Q: What are the two molecules here?
A: The target is the STAS-like domain-containing protein from Phenylobacterium glaciei, and the binder is a 67-residue helical minibinder.
Target sequence: MTLAAQMARTVTIDIAKDFSAEPFGRYAAHGPASGEVFRARLERYIRDGSHVLVDIDGVTGLSSSFLDEAFAGLVRHGVLSAADFWNVISIKSERDPSYIDDVEVYVSEAAPN
Starting binder sequence: SPTDEFFMGLVYGVDAIQDAILDQIVAVRRSEEPSEERLAALRELDRLAERLFEAIKQEEQRVKAAQ

Here is the predicted structure of the unmutated complex.
């Protein structure tokens, strides 16, 4: 591991404050608060070399399709490998830790076979 | 418009189907005896839902172009 990799920047995104208080849906066709739109924002930070901490405690009722597209979509689109996902992305979900467990399933399912 | 509302309703329906498939995948992965055969079937259903979304968007474009 290089020293440059150890000095990577960390960006914190509070979904409720920085993206939407009411995220909804998988596709950009659903609107600007969709998983596809959020994934595009994450991609920009990741391609800039940042680690990203995503705080989802400000919202409730996140759908499976939103989480799958926002996070596992990074693996499906080749932005991150499944093995590197949690080295680059962190999720804060203290009100409902099961969201993190669900994302782990979605990321694992997105890995190529 | 009524056309926009119709196609938005179809897109919401696909999203609900995808939610159900993902929820079932999680449930199967966490069951006492996870079945790889069931997981493979659920993955195929998820891929079909993606094709359905694409078909809905193509039909929307066709209908709007005809107006």
């Amino acid at each position: 591991m290089t020293l440059a990799a150890q000095m990577a920047r960390t960006v914190t995104i509070d979904i409720a404050k920085d993206f939407s208080a009411e995220p909804f849906g998988r596709y950009a066709a659903h609107g600007p608060a969709s998983g596809e739109v959020f994934r595009a924002r994450l991609e920009r930070y990741i391609r800039d070399g940042s680690h990203v901490l995503v705080d989802i405690d400000g919202v409730t009722g996140l759908s499976s399709s939103f989480l799958d597209e926002a996070f596992a979509g990074l693996v499906r689109h080749g932005v991150l490998s499944a093995a590197d996902f949690w080295n680059v992305i962190s999720i804060k979900s203290e009100r409902d830790p099961s969201y993190i467990d669900d994302v782990e399933v979605y990321v694992s399912e997105a890995a190529p076979n | 418009s009524p056309t926009d509302e119709f196609f938005m309703g179809l897109v919401y329906g696909v999203d609900a189907i995808q939610d159900a498939i993902l929820d079932q995948i999680v449930a199967v992965r966490r069951s006492e005896e996870p079945s790889e055969e069931r997981l493979a079937a659920l993955r195929e259903l998820d891929r079909l839902a993606e094709r359905l979304f694409e078909a809905i968007k193509q039909e929307e474009q066709r209908v709007k172009a005809a107006q």

Q: Where do they meet, and how solid is the evidence?
A: The site combines a target loop, F24 to Y27, with helical residues including A29, H30, S64, S65, D68, D101, D102, V105, Y106, S108 and E109. Most binder contacts come from helix 1, with support from helix 2. Every structure and every outcome here is computed; changes in binding are predictions, not measurements, and whether any design really binds is unknown.

Q: Take V26→H first. What does V26 do in the parent sequence?
A: V26, on helix 1, packs against the target's V105 and Y106. With histidine there, the variant is predicted to bind much worse, so the parent sequence stands. The model gives no reliable placement for H26. A likely reason is polarity: histidine is a poorer match than valine for a contact that includes the target's V105.

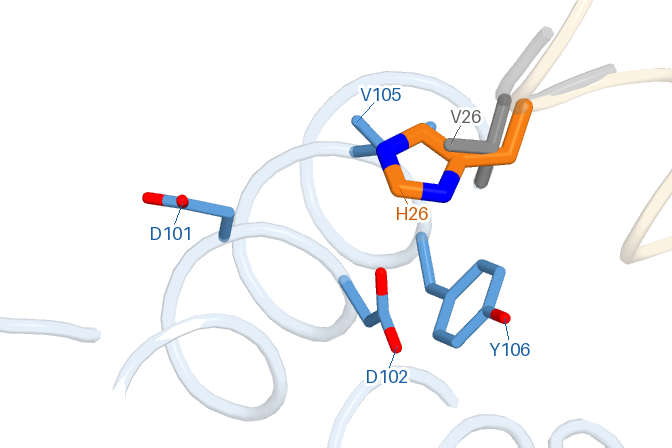
Close-up of V26→H, with the old side chain in gray, the new one in orange and the target's D101, D102, V105 and Y106 in blue. Throughout, dashed lines are the polar contacts of just the one model drawn; the text counts only contacts that most of the models share.

Q: The next variant combines D15→E, R47→E and K57→Q. What are the old residues doing?
A: D15, on helix 1, packs on the target's H30 and hydrogen-bonds to S65 and to the backbone of R26. On helix 2, R47 has no steady contact and K57 only grazes A29. The modelled interaction gets stronger, and this variant becomes the parent sequence. E15 now reaches G25, R26, Y27 and H30, keeping the bond to R26's backbone and adding one to H30. The longer acidic side chain probably helps it span these residues, but the three replacements are not separated.

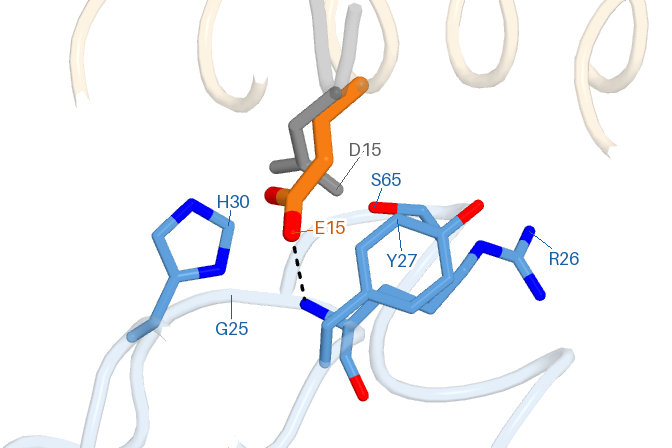
Close-up of D15→E beside the target's G25, R26, Y27, H30 and S65.

Q: From that parent, what about D19→P, I25→V and R30→K, all on helix 1?
A: D19 hydrogen-bonds to the target's S65, side chain and backbone; I25 packs on E109; R30 forms a salt bridge with D102. Together, the replacements underperform in silico by a wide margin, and the parent sequence is kept. V25 and K30 preserve their predecessors' contacts, while P19 merely packs on S65. Proline's side chain cannot hydrogen-bond, which may contribute, though the trio doesn't prove it.

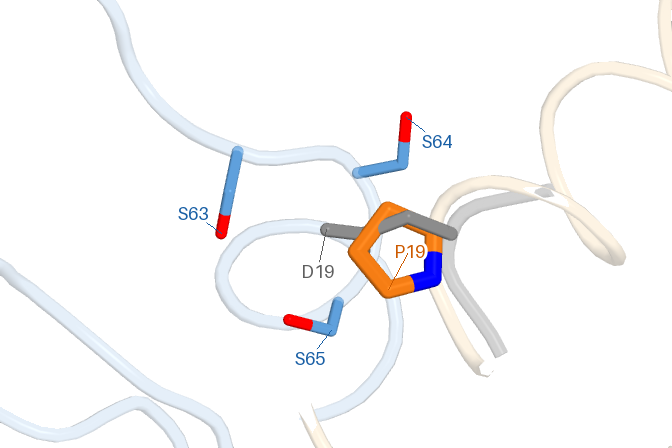
Close-up of D19→P beside the target's S63, S64 and S65.

Q: What happens with D23→E, R43→N and E50→D?
A: In the parent sequence, D23 hydrogen-bonds to the target's S64, R43 forms a salt bridge with E109, and E50 hydrogen-bonds to Y27. The modelled interface deteriorates, so the variant is dropped. E23 hardly meets S64, N43 keeps only a hydrogen bond to E109, and D50 still bonds to Y27. Losing the positive charge opposite E109 is one plausible cost, but the shares cannot be divided.

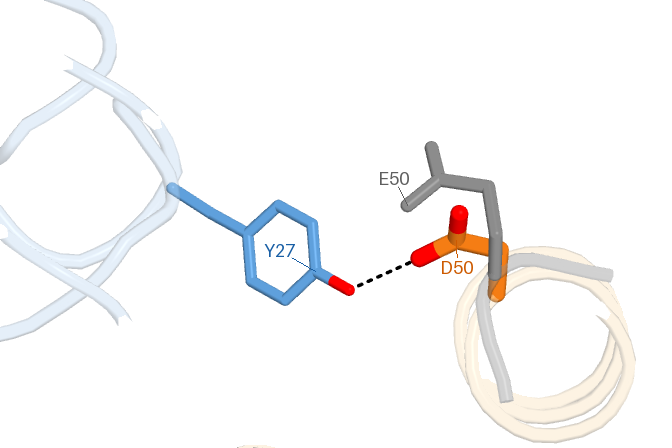
Close-up of E50→D beside the target's Y27.

Q: And R29→K alone, which swaps one positive side chain for another?
A: R29 sits on helix 1 in a salt bridge with the target's E109. The predicted binding is essentially unchanged, and the parent sequence stays. K29 keeps the salt bridge and packs on V105, while neighbouring I25 loses its contact with E109. Retaining the positive charge probably explains the tolerance.

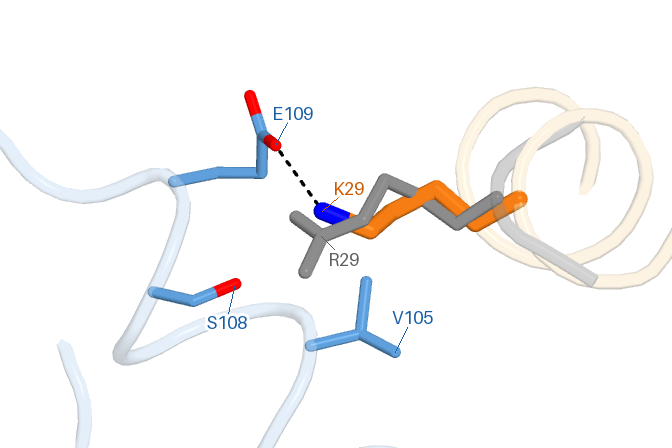
Close-up of R29→K beside the target's V105, S108 and E109.

Q: Now M8→R, R30→Y and F53→M together. What is being replaced?
A: M8 packs on the target's H30, R30 pairs with D102, and F53, on helix 2, packs on Y27. This variant is predicted to bind worse, and it goes no further. R8 finds no steady contact here; Y30 packs on D101 and V105 and hydrogen-bonds to D101's backbone; M53 still touches Y27. Neutral Y30 cannot keep the salt bridge to D102, a likely penalty, but the result belongs to all three replacements.

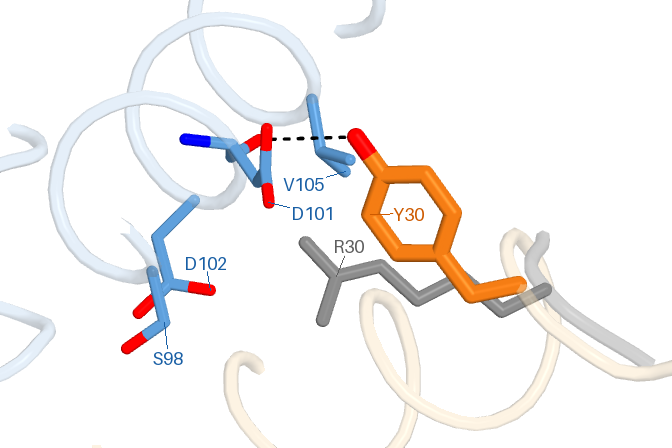
Close-up of R30→Y beside the target's S98, D101, D102 and V105.

Q: What does L22 contribute, and what does L22→T do?
A: L22, on helix 1, packs on the target's S64, S65, D68 and Y106. With threonine, the modelled interaction gets much weaker, and the parent sequence remains. T22 reaches only S64 and Y106, and E15 loses its contacts with H30. Threonine is smaller and more polar, so it probably fills this spot less well.

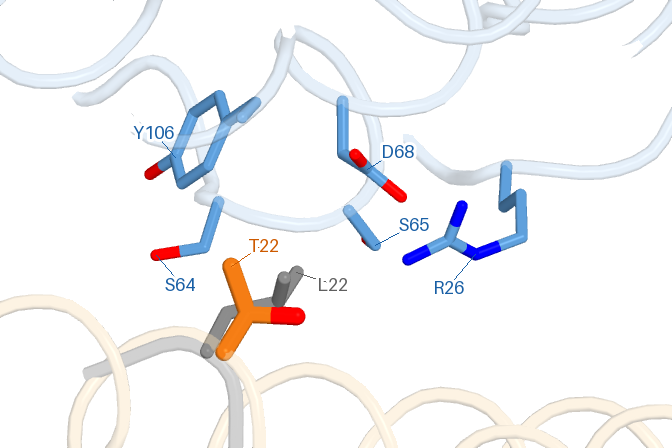
Close-up of L22→T beside the target's R26, S64, S65, D68 and Y106.

Q: Consider Q18→T, R43→Y and E50→F. What contacts are at stake?
A: Q18 hydrogen-bonds to the target's R26 and Y27 and packs on R26; R43 pairs with E109; E50 hydrogen-bonds to Y27. The modelled interface deteriorates sharply, leaving the parent sequence in place. T18 barely reaches R26 and S65, Y43 packs on E109 without a salt bridge, and F50 packs on Y27 without a hydrogen bond. Polar and charged interactions give way to looser contacts, a plausible reason for the combined loss.

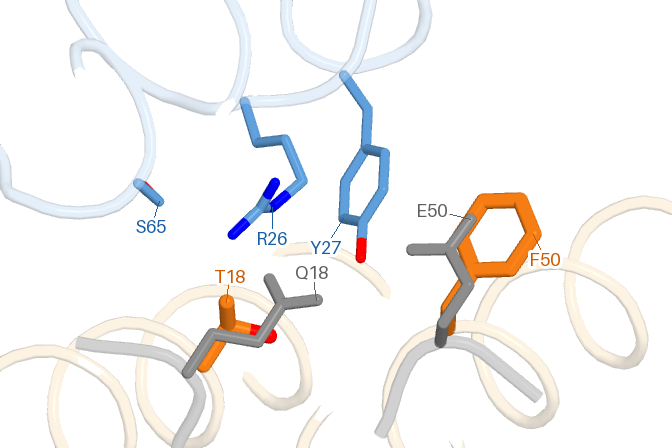
Close-up of Q18→T and E50→F beside the target's R26, Y27 and S65.

Q: Does Q18→Y, on its own, behave differently?
A: The starting contacts are the same: Q18 bonds to the target's R26 and Y27. Tyrosine is also predicted to bind much worse, and the parent sequence is retained. Y18 packs on both residues and bonds to Y27, but the hydrogen bond to R26 is gone, and V11 no longer touches Y27. The missing R26 bond, also absent with T18, is a likely part of the cost.

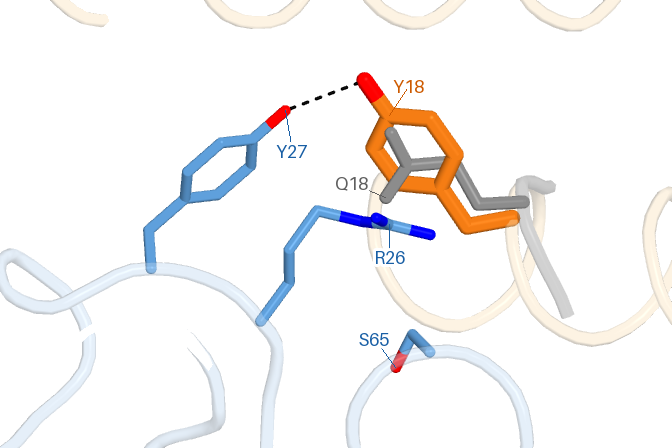
Close-up of Q18→Y beside the target's R26, Y27 and S65.

Q: Back to position 22, this time with a charge: L22→R?
A: L22 still packs on the target's S64, S65, D68 and Y106. Arginine underperforms badly in silico, so the parent sequence holds. The model offers no trustworthy position for R22. Even with the acidic D68 nearby, a long charged side chain probably suits a place used for packing poorly.

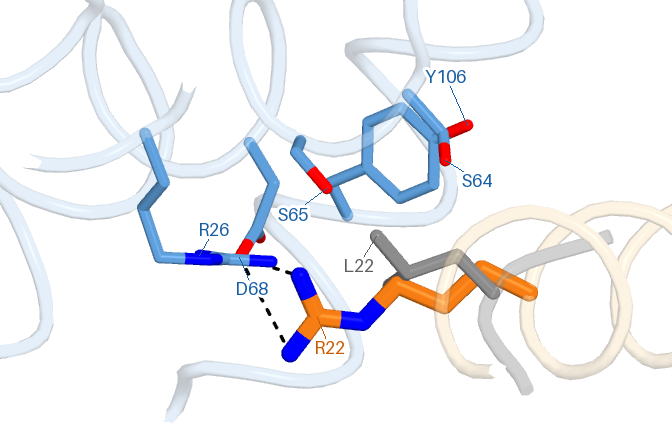
Close-up of L22→R beside the target's R26, S64, S65, D68 and Y106.

Q: What about V11→I, R29→K and R51→D in one variant?
A: V11 packs on the target's Y27 and H30, R29 pairs with E109, and R51, on helix 2, has no steady contact. The variant outperforms the parent sequence in silico and replaces it. I11 lightly touches Y27, A29 and H30, K29 keeps its salt bridge, and D51 remains without a steady contact. E15 gains a hydrogen bond to Y27's backbone, and R30 one to D101's. The contacts don't show which replacement matters most; K29 alone made little difference earlier.

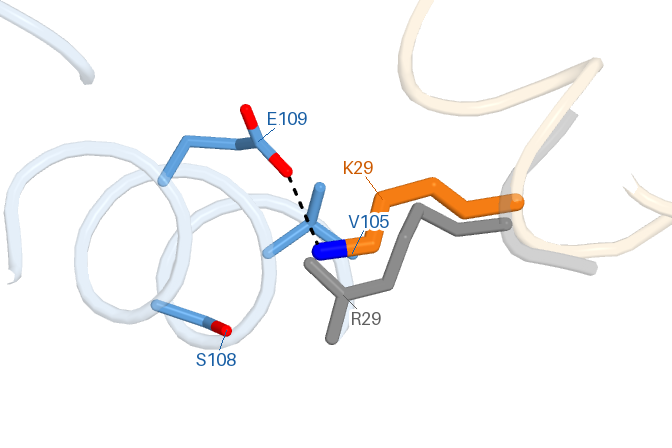
Close-up of R29→K beside the target's V105, S108 and E109.

Q: On this new parent, what do E15→P, D19→E and R30→Q do?
A: E15 contacts the target's G25, R26, Y27 and H30, D19 bonds to S65, and R30 engages D101 and pairs with D102. The variant is predicted to bind far worse and is set aside. None of the three new side chains has a reliable modelled position. Proline tends to disrupt helices, which may explain part of this, though the other replacements may also contribute.

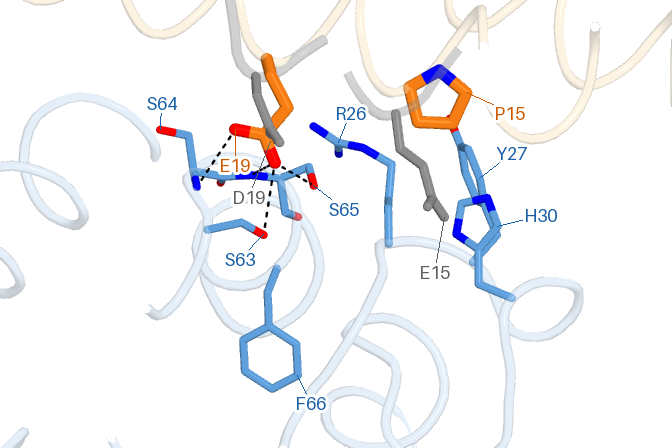
Close-up of E15→P and D19→E beside the target's R26, Y27, H30, S63, S64, S65 and F66.

Q: F53→L changes one hydrophobic side chain into another. How does that go?
A: F53 packs on the target's Y27 from helix 2. Leucine makes the modelled interaction much weaker, and the parent sequence stays. L53 still packs on Y27, but E15 loses its contacts with that residue and Q18 stops packing on R26. Leucine lacks an aromatic ring, which may make it a poorer partner for Y27.

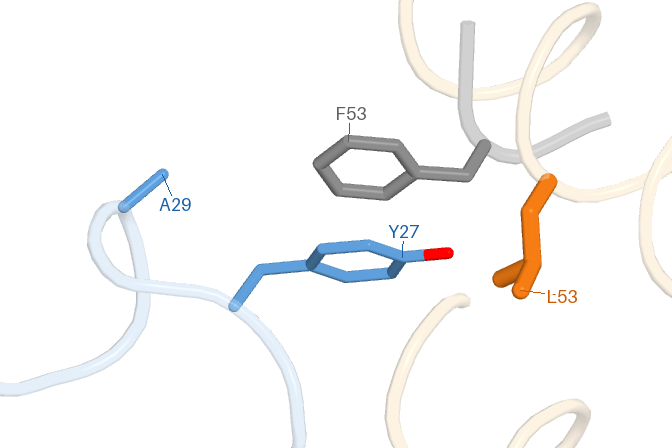
Close-up of F53→L beside the target's Y27 and A29.

Q: And V14→M, at a residue that only just meets the target's Y27?
A: Despite that slight contact, the modelled interface deteriorates severely, and the parent sequence is kept. M14 has no steady contact, while E15 and E50 both lose hydrogen bonds involving Y27. I11 does pack on H30, and E15 gains a bond to S65. Methionine's greater length may disturb the surroundings, but the contacts don't fully explain so large a drop.

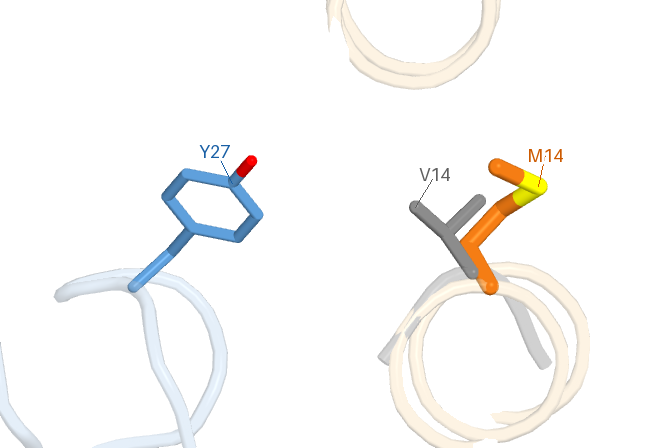
Close-up of V14→M beside the target's Y27.

Q: M8→R returns, now alone. What does it do here?
A: M8 packs on the target's H30. This time the variant is predicted to bind better, and it becomes the parent sequence. R8 also packs on H30, while I11 gains packing on A29 and H30 and F53 gains A29; V26 loses Y106. The extra hydrophobic packing may account for the gain, although why arginine brings it about is not evident.

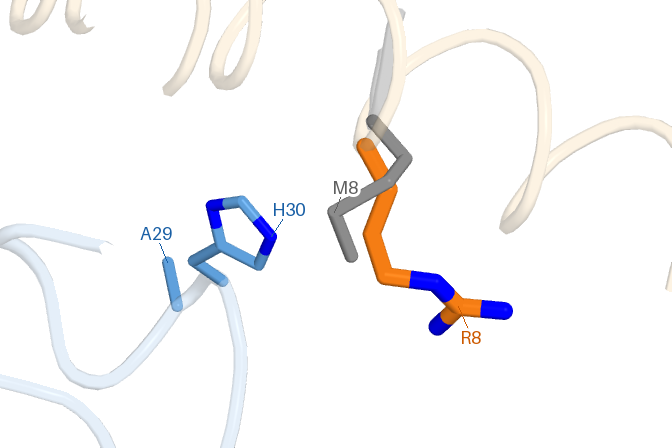
Close-up of M8→R beside the target's A29 and H30.

Q: With R8 in place, what about L22→Q, F53→V and Q57→V?
A: L22 packs on the target's S64, S65, D68 and Y106, F53 on Y27 and A29, and Q57 just grazes A29. The variant is predicted to bind much worse, so the parent sequence survives. None of the new side chains is placed with confidence. Swapping leucine for polar glutamine and phenylalanine for smaller valine probably weakens packing, but their effects are not separated.

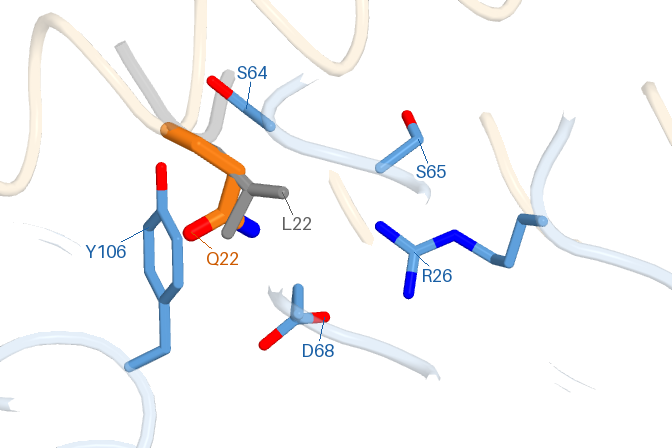
Close-up of L22→Q beside the target's R26, S64, S65, D68 and Y106.

Q: And R8→I, E15→Q and F53→V?
A: R8 packs on the target's H30, E15 spans G25 to H30 with several hydrogen bonds, and F53 packs on Y27 and A29. The modelled interaction gets weaker, and the parent sequence is unchanged. I8 only brushes A29 and H30; Q15 loses Y27 but bonds to S65; V53 keeps Y27 and loses A29. Valine's smaller size is a likely factor, alongside the other two replacements.

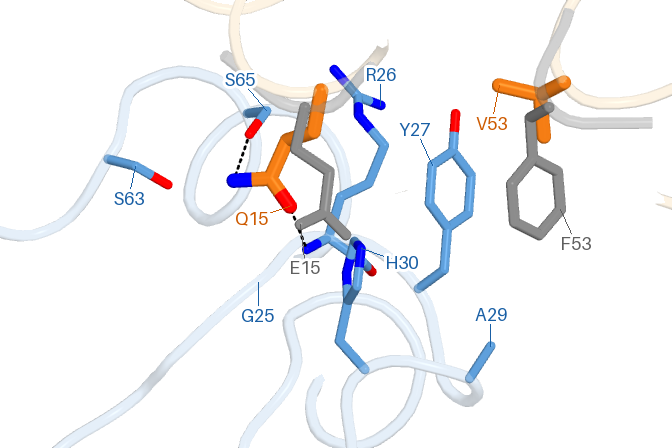
Close-up of E15→Q and F53→V beside the target's G25, R26, Y27, A29, H30, S63 and S65.

Q: Which design is best overall?
A: The parent sequence carrying M8→R, V11→I, D15→E, R29→K, R47→E, R51→D and K57→Q. It is predicted to bind far better than the starting design.
Final binder sequence: SPTDEFFRGLIYGVEAIQDAILDQIVAVKRSEEPSEERLAALRELDELAEDLFEAIQQEEQRVKAAQ

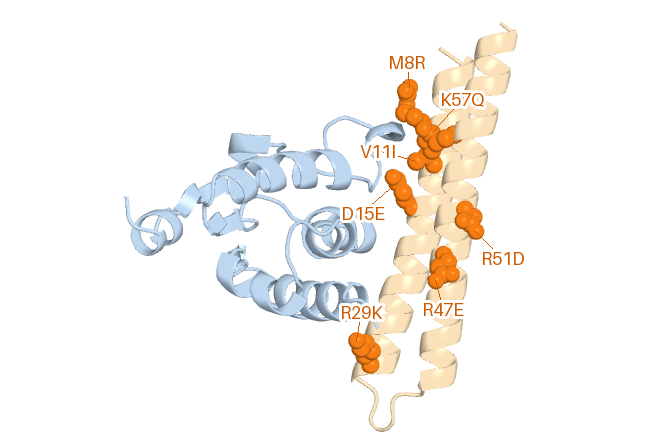
The whole final complex, with the target in pale blue, the binder in pale orange and the side chains that differ from the start as orange spheres.

Q: What does this target want from a binder?
A: The predictions favor a helix 1 with hydrophobic side chains at 22 and 26. L22 meets the target's S64, S65, D68 and Y106, and polar or charged replacements fare badly. V26 serves V105, where histidine fails in silico. V14 is also best left alone, for reasons the contacts leave unclear.

Around the target's R26 and Y27, Q18 is favored for its paired hydrogen bonds, and F53 for aromatic packing. Glutamate suits position 15, although its evidence comes only from combined replacements. So does the support for isoleucine at 11 and for keeping D19 and D23 near the target's serines.

Positive charge fits opposite the target's acidic residues: R30 at D102, R43 and K29 at E109. Lysine and arginine look interchangeable at 29; the cases for R30 and R43 rest on mixed variants. Arginine at 8 helps when tested alone in the later parent, but not in the earlier combination, so its benefit may depend on context.

What to avoid, on these predictions, is polarity or charge at 22, trimming F53, and losing Q18's bond to R26. Proline at 15 or 19 is also a poor bet, though it appears only in mixed variants.